How does a small helical protein grip a surface that is part helix and part loop, with oily side chains lying beside charged ones? That is the problem posed by this site on SIX homeobox 6 S homeolog, where a binder must cover nonpolar groups without stranding polar ones. The binder here has 66 residues. All structures are computed, and every change in binding is a prediction rather than a measurement.

Target: MFQLPILNFSPQQVAGVCETLEESGDIERLGRFLWSLPVAPAACEALNKNESVIRARAIVAFHTGNFRDLYHIVEHHKFTKESHMKLQALWLEAHYQEAEKLRGRPLGPVDKYRVRKKFPLPRTIWDGEQKTHCFKERTRHLLREWYLQDPYPNPGKKRELAQATGLSATQVGNWFKNRRQRDRAAAAKNRLQQQVLSQGSGHSLGPDDRGETLGSASSPAASLSSKAATSAISITSSDSECDI

Starting binder: SREEALRRLIRRMRRIARRLGYSERQFEVLLIAFTMELRKFGIYGDVEREPDKIASMFEEYAREYQ

The predicted pose of the binder on its target:
Amino acid sequence: MFQLPILNFSPQQVAGVCETLEESGDIERLGRFLWSLPVAPAACEALNKNESVIRARAIVAFHTGNFRDLYHIVEHHKFTKESHMKLQALWLEAHYQEAEKLRGRPLGPVDKYRVRKKFPLPRTIWDGEQKTHCFKERTRHLLREWYLQDPYPNPGKKRELAQATGLSATQVGNWFKNRRQRDRAAAAKNRLQQQVLSQGSGHSLGPDDRGETLGSASSPAASLSSKAATSAISITSSDSECDI
Amino acid sequence: SREEALRRLIRRMRRIARRLGYSERQFEVLLIAFTMELRKFGIYGDVEREPDKIASMFEEYAREYQ
């Protein structure tokens, strides 16, 4: 077993090659490399579980027009966040191209919106709990930090936060109002759930809103239709204030 | 020994890649990809008996990527 890495490459070394070729954008070489990998199940078990190898196969499938292979790969592997943005883009673009082929002409913005609604992102390439926000992530972080200290900022503080974030004072005020409504709805839902279950839980609402639990707004979908509220019980008003 | 012959071959291929202008990282990529393609075609060359042939094949492979 003391042979040089050339003769016995680890799955990590193979994944590193895939990552390097992907980063350079050399899809032809990436496809050739993937073709050269072993196909027998016993010989390629670890490679077929490696996310970088699986992502590389999806990328090559897209660029060679094998969209059914792309969809299969994406739907059958739970990807980590580092792969989400790229694979979401490939998923959407593949569906756009199929729709364009079917219609015989380019898609307008409305057509693209309908494609996104018809072919939602599978949960393997997005968490389902993150929403696209109009605010920059830094903006959301600043506002959330202050909300944890004081959910009811006075007008002076609203202006101060507006200056720090590049928003209007009205937008800051709406953000705090919507956040308070969301927290109230979550508490009410938690109490109803406790009643239905007949189990008396002491928990009303988790405190995980501290820090960066909102996550990044990394969805490739356009944030054109942020709403003040959803029909979901626990949701505050929408992020429509982001549409400055 | 076979291990020594393999080490000499790797050093030779590294020098070839360096002469062609590749970084050490790029050499690693070329080496892994070259080896996998050889295995795919069932070409396993005897590193003790045919080191010149293997090195020549590697050089042609590396030039293709330029």

Each mutant is compared with the parent, the best design up to that point.

## Mutant 1: R39S

Q: Does R39S, in binder helix 2, weaken the hold on the target?

A: Yes, the predicted hold is greatly reduced. Arg39 hydrogen-bonds to the backbone of target Leu7, whereas serine only grazes target Phe2. Binder Arg25 also loses its bond to the target's Gly16 backbone. Serine is probably too short to secure the loop. The parent stays.

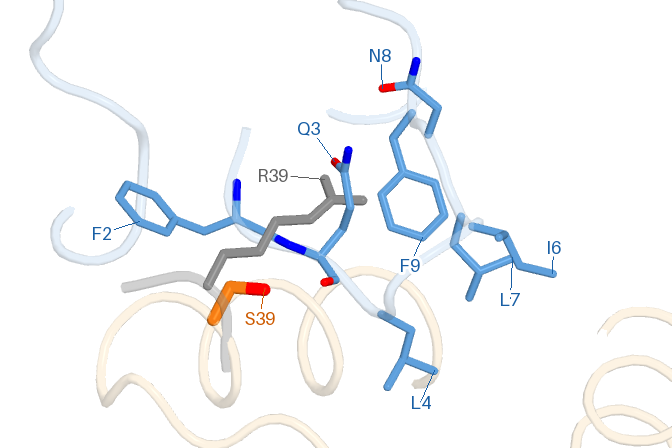
R39S near target Phe2, Leu7 and Phe9, with the old side chain gray, the new one orange and target residues blue. In every panel, a dashed line is a polar contact in that particular model; the text follows the consensus of the predictions, so the two can differ.

## Mutant 2: M36F

Q: How is binding affected by M36F, also in helix 2?

A: Positively, the prediction says. Met36 rests against target Phe9. Phenylalanine keeps that contact and reaches target Val14, Phe33, Ser36, Leu37 and Pro38. The broad ring seems to fill a largely nonpolar hollow better than a slender methionine. This mutant becomes the parent.

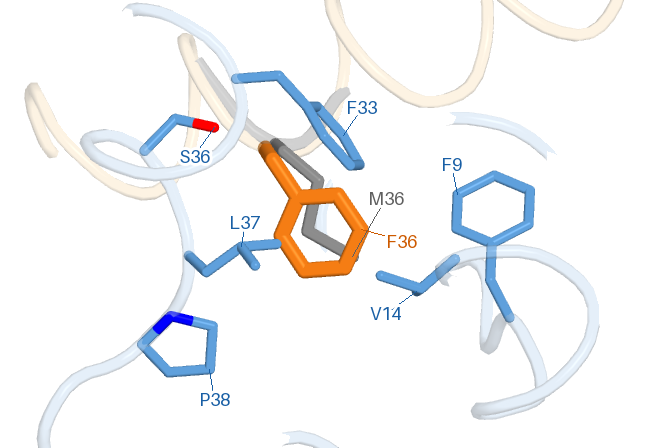
M36F among target Phe9, Val14, Phe33, Ser36, Leu37 and Pro38.

## Mutant 3: K40R

Q: Following K40R in helix 2, how does the binder compare with the parent?

A: It is predicted to bind worse. Both side chains lie against target Trp35 and Ser36, but only lysine hydrogen-bonds to the Trp35 backbone. Contacts also shift around target Arg29, and binder Ile32 leaves target Gln13. The lost bond may contribute, though these other changes leave the cause uncertain. Lys40 stays.

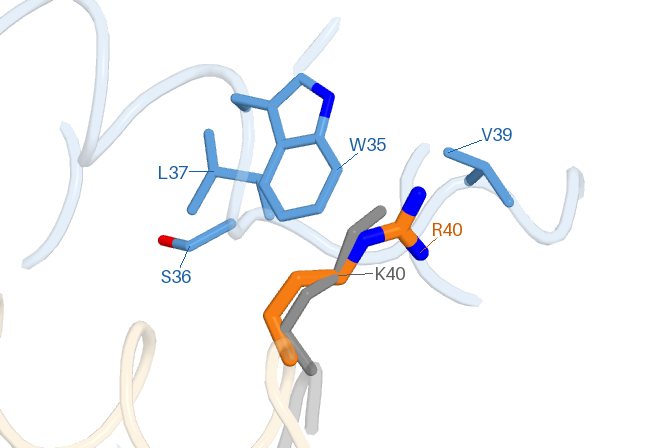
K40R beside target Trp35, Ser36, Leu37 and Val39.

## Mutant 4: V29F

Q: Does V29F, in helix 2, loosen the binder's grip?

A: Yes, the modelled grip is far weaker. Valine sits against target Val17 and Thr20. Phenylalanine keeps both and adds target Leu21, and new hydrogen bonds appear elsewhere. These gains do not explain the decline, though the ring may be too bulky to seat comfortably against the target helix. Val29 stays.

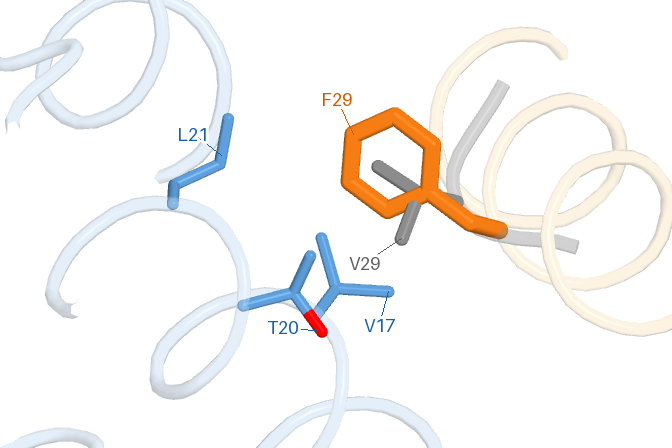
V29F against target Val17, Thr20 and Leu21.

## Mutant 5: R25Q

Q: What does R25Q, in helix 2, do to binding?

A: Little, as computed. Glutamine hydrogen-bonds to target Thr20 just as arginine does, and binder Tyr44 picks up target Phe2. A neutral polar group appears to serve as well as a charged one. The parent is retained.

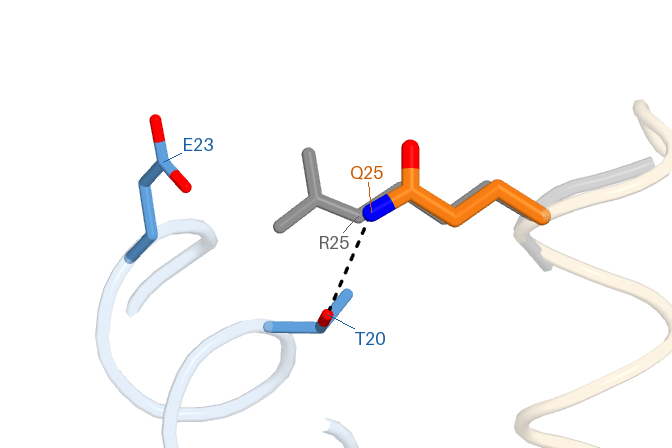
R25Q near target Thr20 and Glu23.

## Mutant 6: I32T

Q: How does the binder compare with the parent after I32T in helix 2?

A: It is predicted to bind far worse. Ile32 nestles among target Phe9, Gln13, Val17 and Phe33. With threonine, the binder cannot be placed reliably, so the new contacts are unknown. A smaller side chain bearing a hydroxyl presumably suits this oily cluster poorly. Ile32 stays.

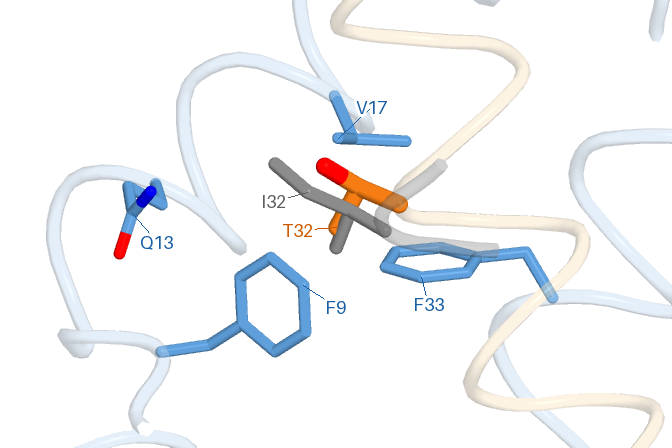
I32T with target Phe9, Gln13, Val17 and Phe33.

## Mutant 7: I10V

Q: Does I10V, in helix 1, reduce the hold on the target?

A: No, the predicted hold becomes firmer. Ile10 has no consistent target contact, and valine only brushes target Leu7. Binder Tyr44, however, gains target Met1 and Phe2. The benefit may be indirect, with the smaller side chain letting the target's N-terminal loop settle differently. I10V is carried forward.

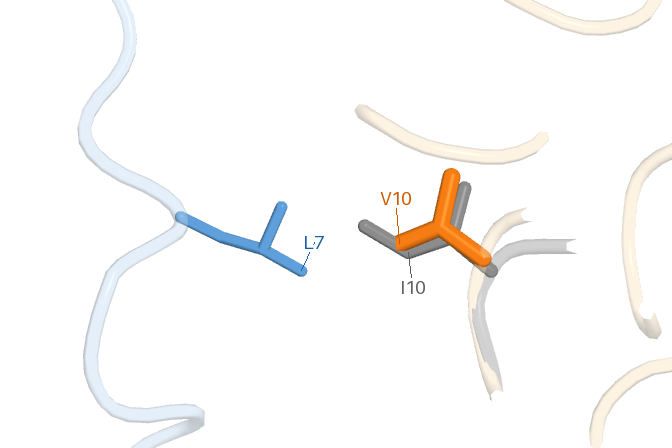
I10V near target Leu7.

## Mutant 8: T35V

Q: How does binding respond to T35V in helix 2?

A: It hardly changes in the prediction. Threonine and valine, similar in shape, both touch target Leu4 and Phe9, and binder Leu6 gains target Leu4. The hydroxyl seems dispensable, but replacing it brings no clear reward. Thr35 stays.

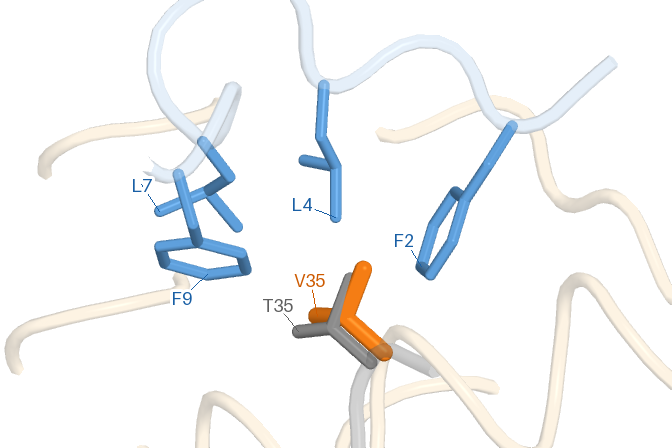
T35V beside target Phe2, Leu4, Leu7 and Phe9.

## Mutant 9: V47M

Q: With V47M in helix 3, how does the binder measure up to the parent?

A: It is predicted to bind better. Valine touches target Pro5, while methionine meets target Leu7. Binder Tyr44 trades target Met1 and Phe2 for Leu7, and binder Leu6 and Arg7 gain target Leu4 and Ile6 respectively, although binder Ile32 loses target Gln13. The longer, flexible side chain may help gather the loop into a snugger arrangement. This mutant is the new parent.

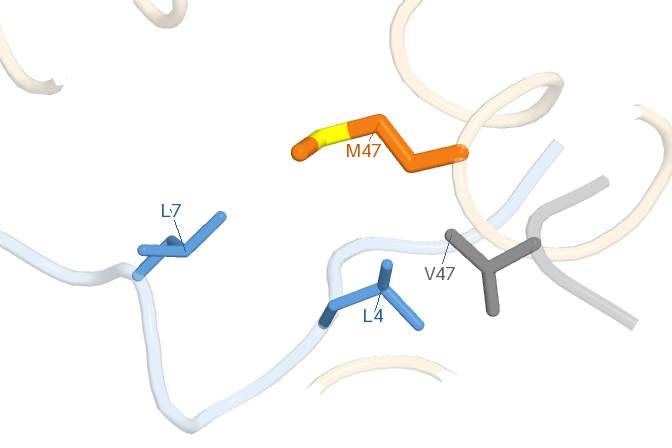
V47M near target Leu4 and Leu7, with the old binder superimposed on the new pose.

## Mutant 10: Y44A

Q: Does Y44A, in helix 3, weaken the hold?

A: No, the computed hold is essentially unaffected. Tyr44 hydrogen-bonds to the backbone of target Leu4 and lies against Leu4 and Leu7, none of which alanine does. Binder Leu6 also loses target Leu7, while binder Ile32 regains target Gln13. The contacts do not explain why so much loss is tolerated. The parent stays.

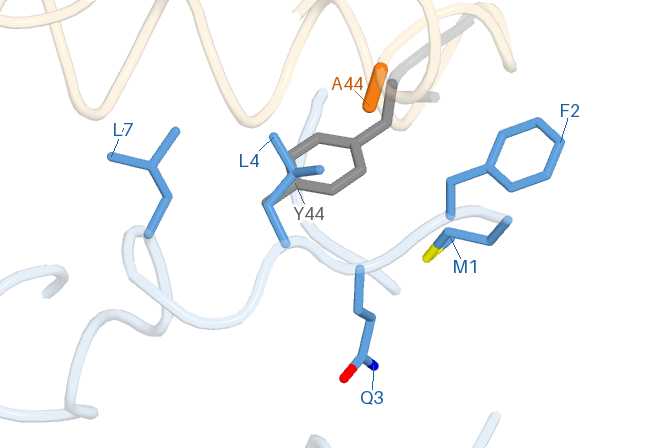
Y44A beside target Met1, Phe2, Gln3, Leu4 and Leu7.

## Mutant 11: L31N

Q: How is binding affected by L31N in helix 2?

A: Very negatively, according to the prediction. Leu31 leans on target Leu7, whereas asparagine only skims target Phe9, and binder Leu6 loses Leu7 too. A polar amide is probably a poor partner for this hydrophobic stretch, and asparagine is also less at home in a helix. Leu31 stays.

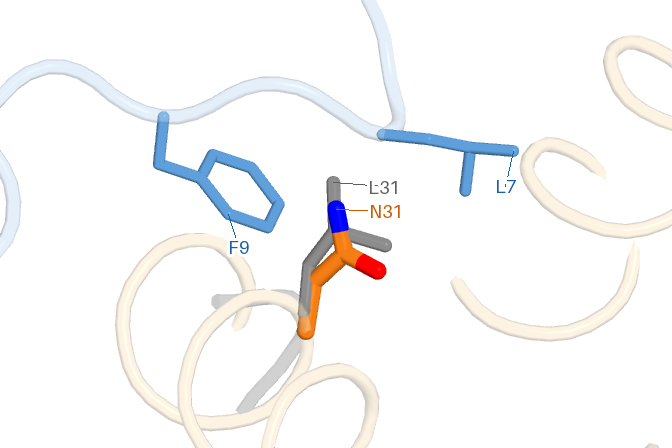
L31N near target Leu7 and Phe9.

## Mutant 12: R2E

Q: Following R2E in helix 1, how does the binder compare with the parent?

A: It is expected to bind comparably. Arginine's contact with target Phe2 disappears, and binder Ile32 regains target Gln13. Tolerance of a charge reversal suggests that this position is peripheral. The substitution is not kept.

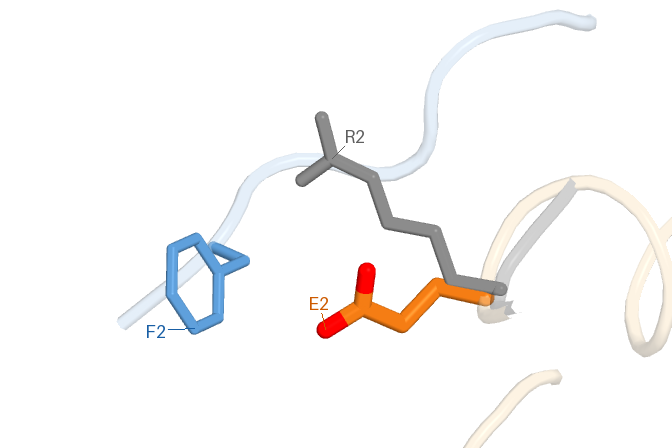
R2E near target Phe2.

## Mutant 13: R2M

Q: Does R2M, at the same position, reduce the hold?

A: No, the predicted hold is about the same. Methionine also fails to keep the contact with target Phe2, while binder Glu3 meets target Pro5. Positive, negative and nonpolar side chains all seem acceptable here. Arg2 stays.

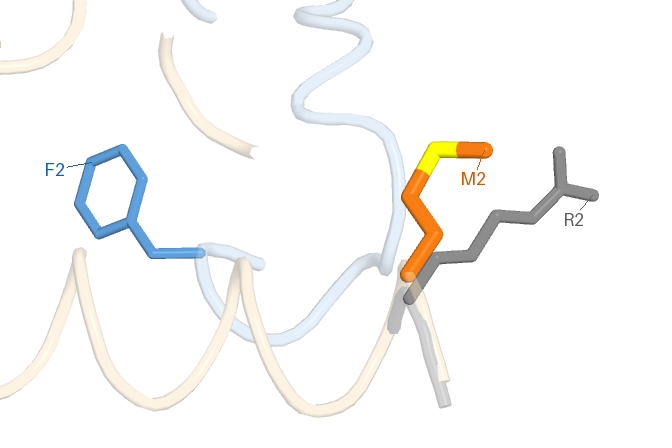
R2M near target Phe2.

## Mutant 14: K40R

Q: What does K40R do to binding in the present parent?

A: Very little, as modelled. Arginine again touches target Trp35 and Ser36 without lysine's backbone bond. Binder Glu3 gains target Pro5, and binder Leu6 loses target Ile6. Since the same substitution was unfavorable before I10V and V47M, its cost appears to depend on the rest of the interface. Lys40 stays.

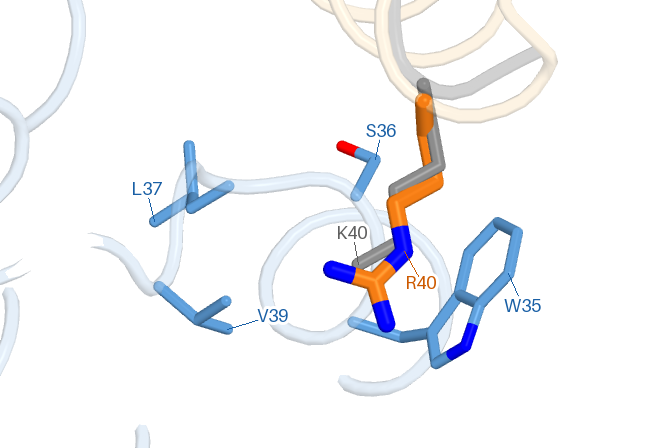
K40R alongside target Trp35, Ser36, Leu37 and Val39.

## Mutant 15: Y65Q

Q: How does the binder fare against the parent after Y65Q in helix 4?

A: Predicted binding is comparable. Tyr65 lies against target Arg29 and Arg32 and hydrogen-bonds to Arg32. Glutamine gives up Arg32 but touches and hydrogen-bonds to Arg29, so one polar contact may stand in for another. The parent is retained.

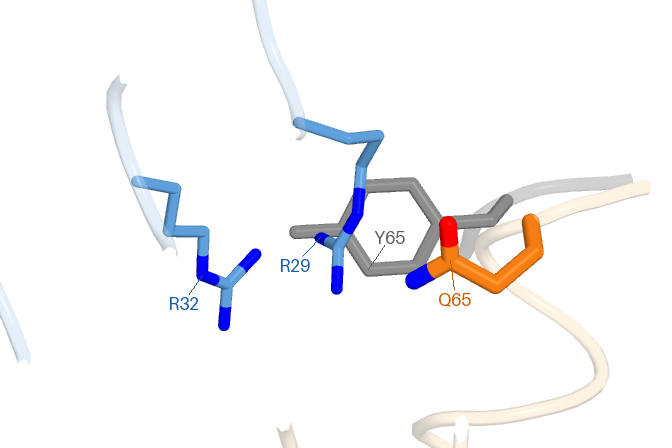
Y65Q beside target Arg29 and Arg32.

## Mutant 16: L30I

Q: Does L30I, in helix 2, loosen the grip?

A: No, the computed grip is much the same. Leucine has only a glancing contact with target Arg29, and isoleucine has no stable one. Contacts reshuffle along the target's N-terminal loop, and binder Tyr65 loses its bond to target Arg32, with no evident net effect. Leu30 stays.

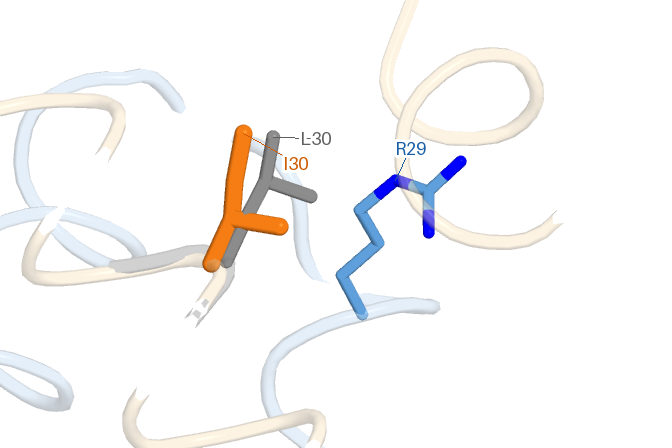
L30I near target Arg29.

## Mutant 17: Y65W

Q: How is binding affected by Y65W in helix 4?

A: It isn't, really, in the prediction. Tryptophan leaves target Arg32, touches target Leu21 and Arg29, and hydrogen-bonds to Arg29 through the backbone, as binder Glu64 now does too. As with glutamine, the exchange seems to be an even one. Tyr65 stays.

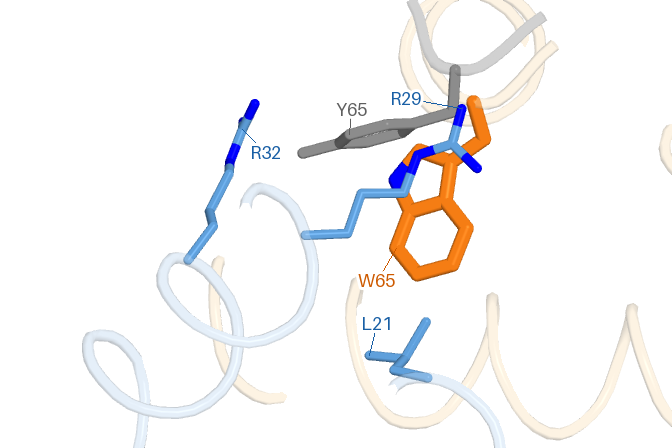
Y65W with target Leu21, Arg29 and Arg32.

## Mutant 18: E28A

Q: Following E28A in helix 2, how does the binder compare with the parent?

A: It is predicted to bind about equally well. Neither glutamate nor alanine contacts the target consistently, which likely explains the indifference. Binder Glu64 gains a backbone hydrogen bond to target Arg29, while binder Tyr65 loses its bond to target Arg32. The parent stands.

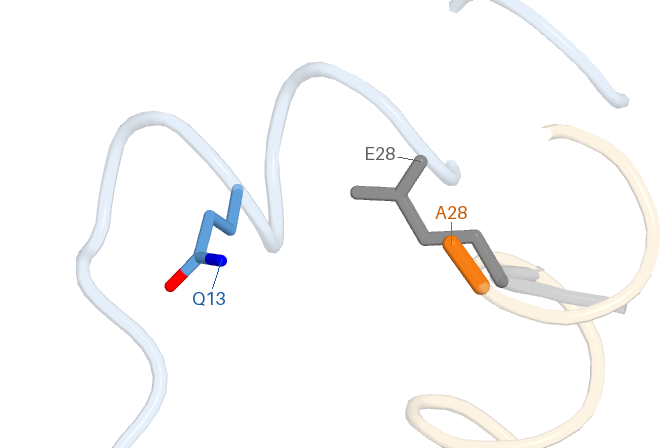
E28A near target Gln13.

## What the target asks of a binder

The best design carries M36F, I10V and V47M. It is predicted to bind far better than the starting binder, and its interface is modelled with confidence.

Final binder: SREEALRRLVRRMRRIARRLGYSERQFEVLLIAFTFELRKFGIYGDMEREPDKIASMFEEYAREYQ

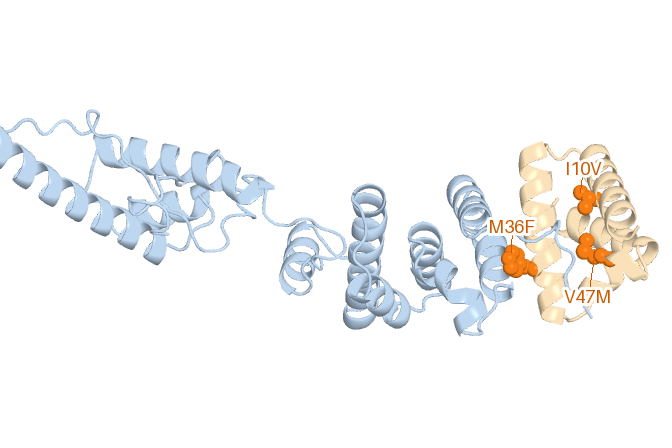
The whole final complex, with the target pale blue, the binder pale orange and side chains that differ from the start shown as orange spheres.

The predictions favor a well-fitted hydrophobic face on binder helix 2: compact Val29 against target Val17 and Thr20, Ile32 among target Phe9, Val17 and Phe33, and aromatic Phe36 reaching target Val14, Phe33, Leu37 and Pro38. Around target Leu7, they favor nonpolar Leu31 and Met47, the smaller valine at binder position 10, and the long Arg39 to bond with the loop's backbone.

Lysine is the safer choice at binder position 40, beside target Trp35. Binder Glu37 and Glu64 form salt bridges with target Arg32, but neither is varied, so their worth is untested. Binder positions 2, 25, 28, 30, 35, 44 and 65 tolerate the substitutions tried without clear gain.

The predictions argue against polar replacements at binder positions 31 and 32, a short side chain at 39 and a bulky ring at 29, even one that adds contacts.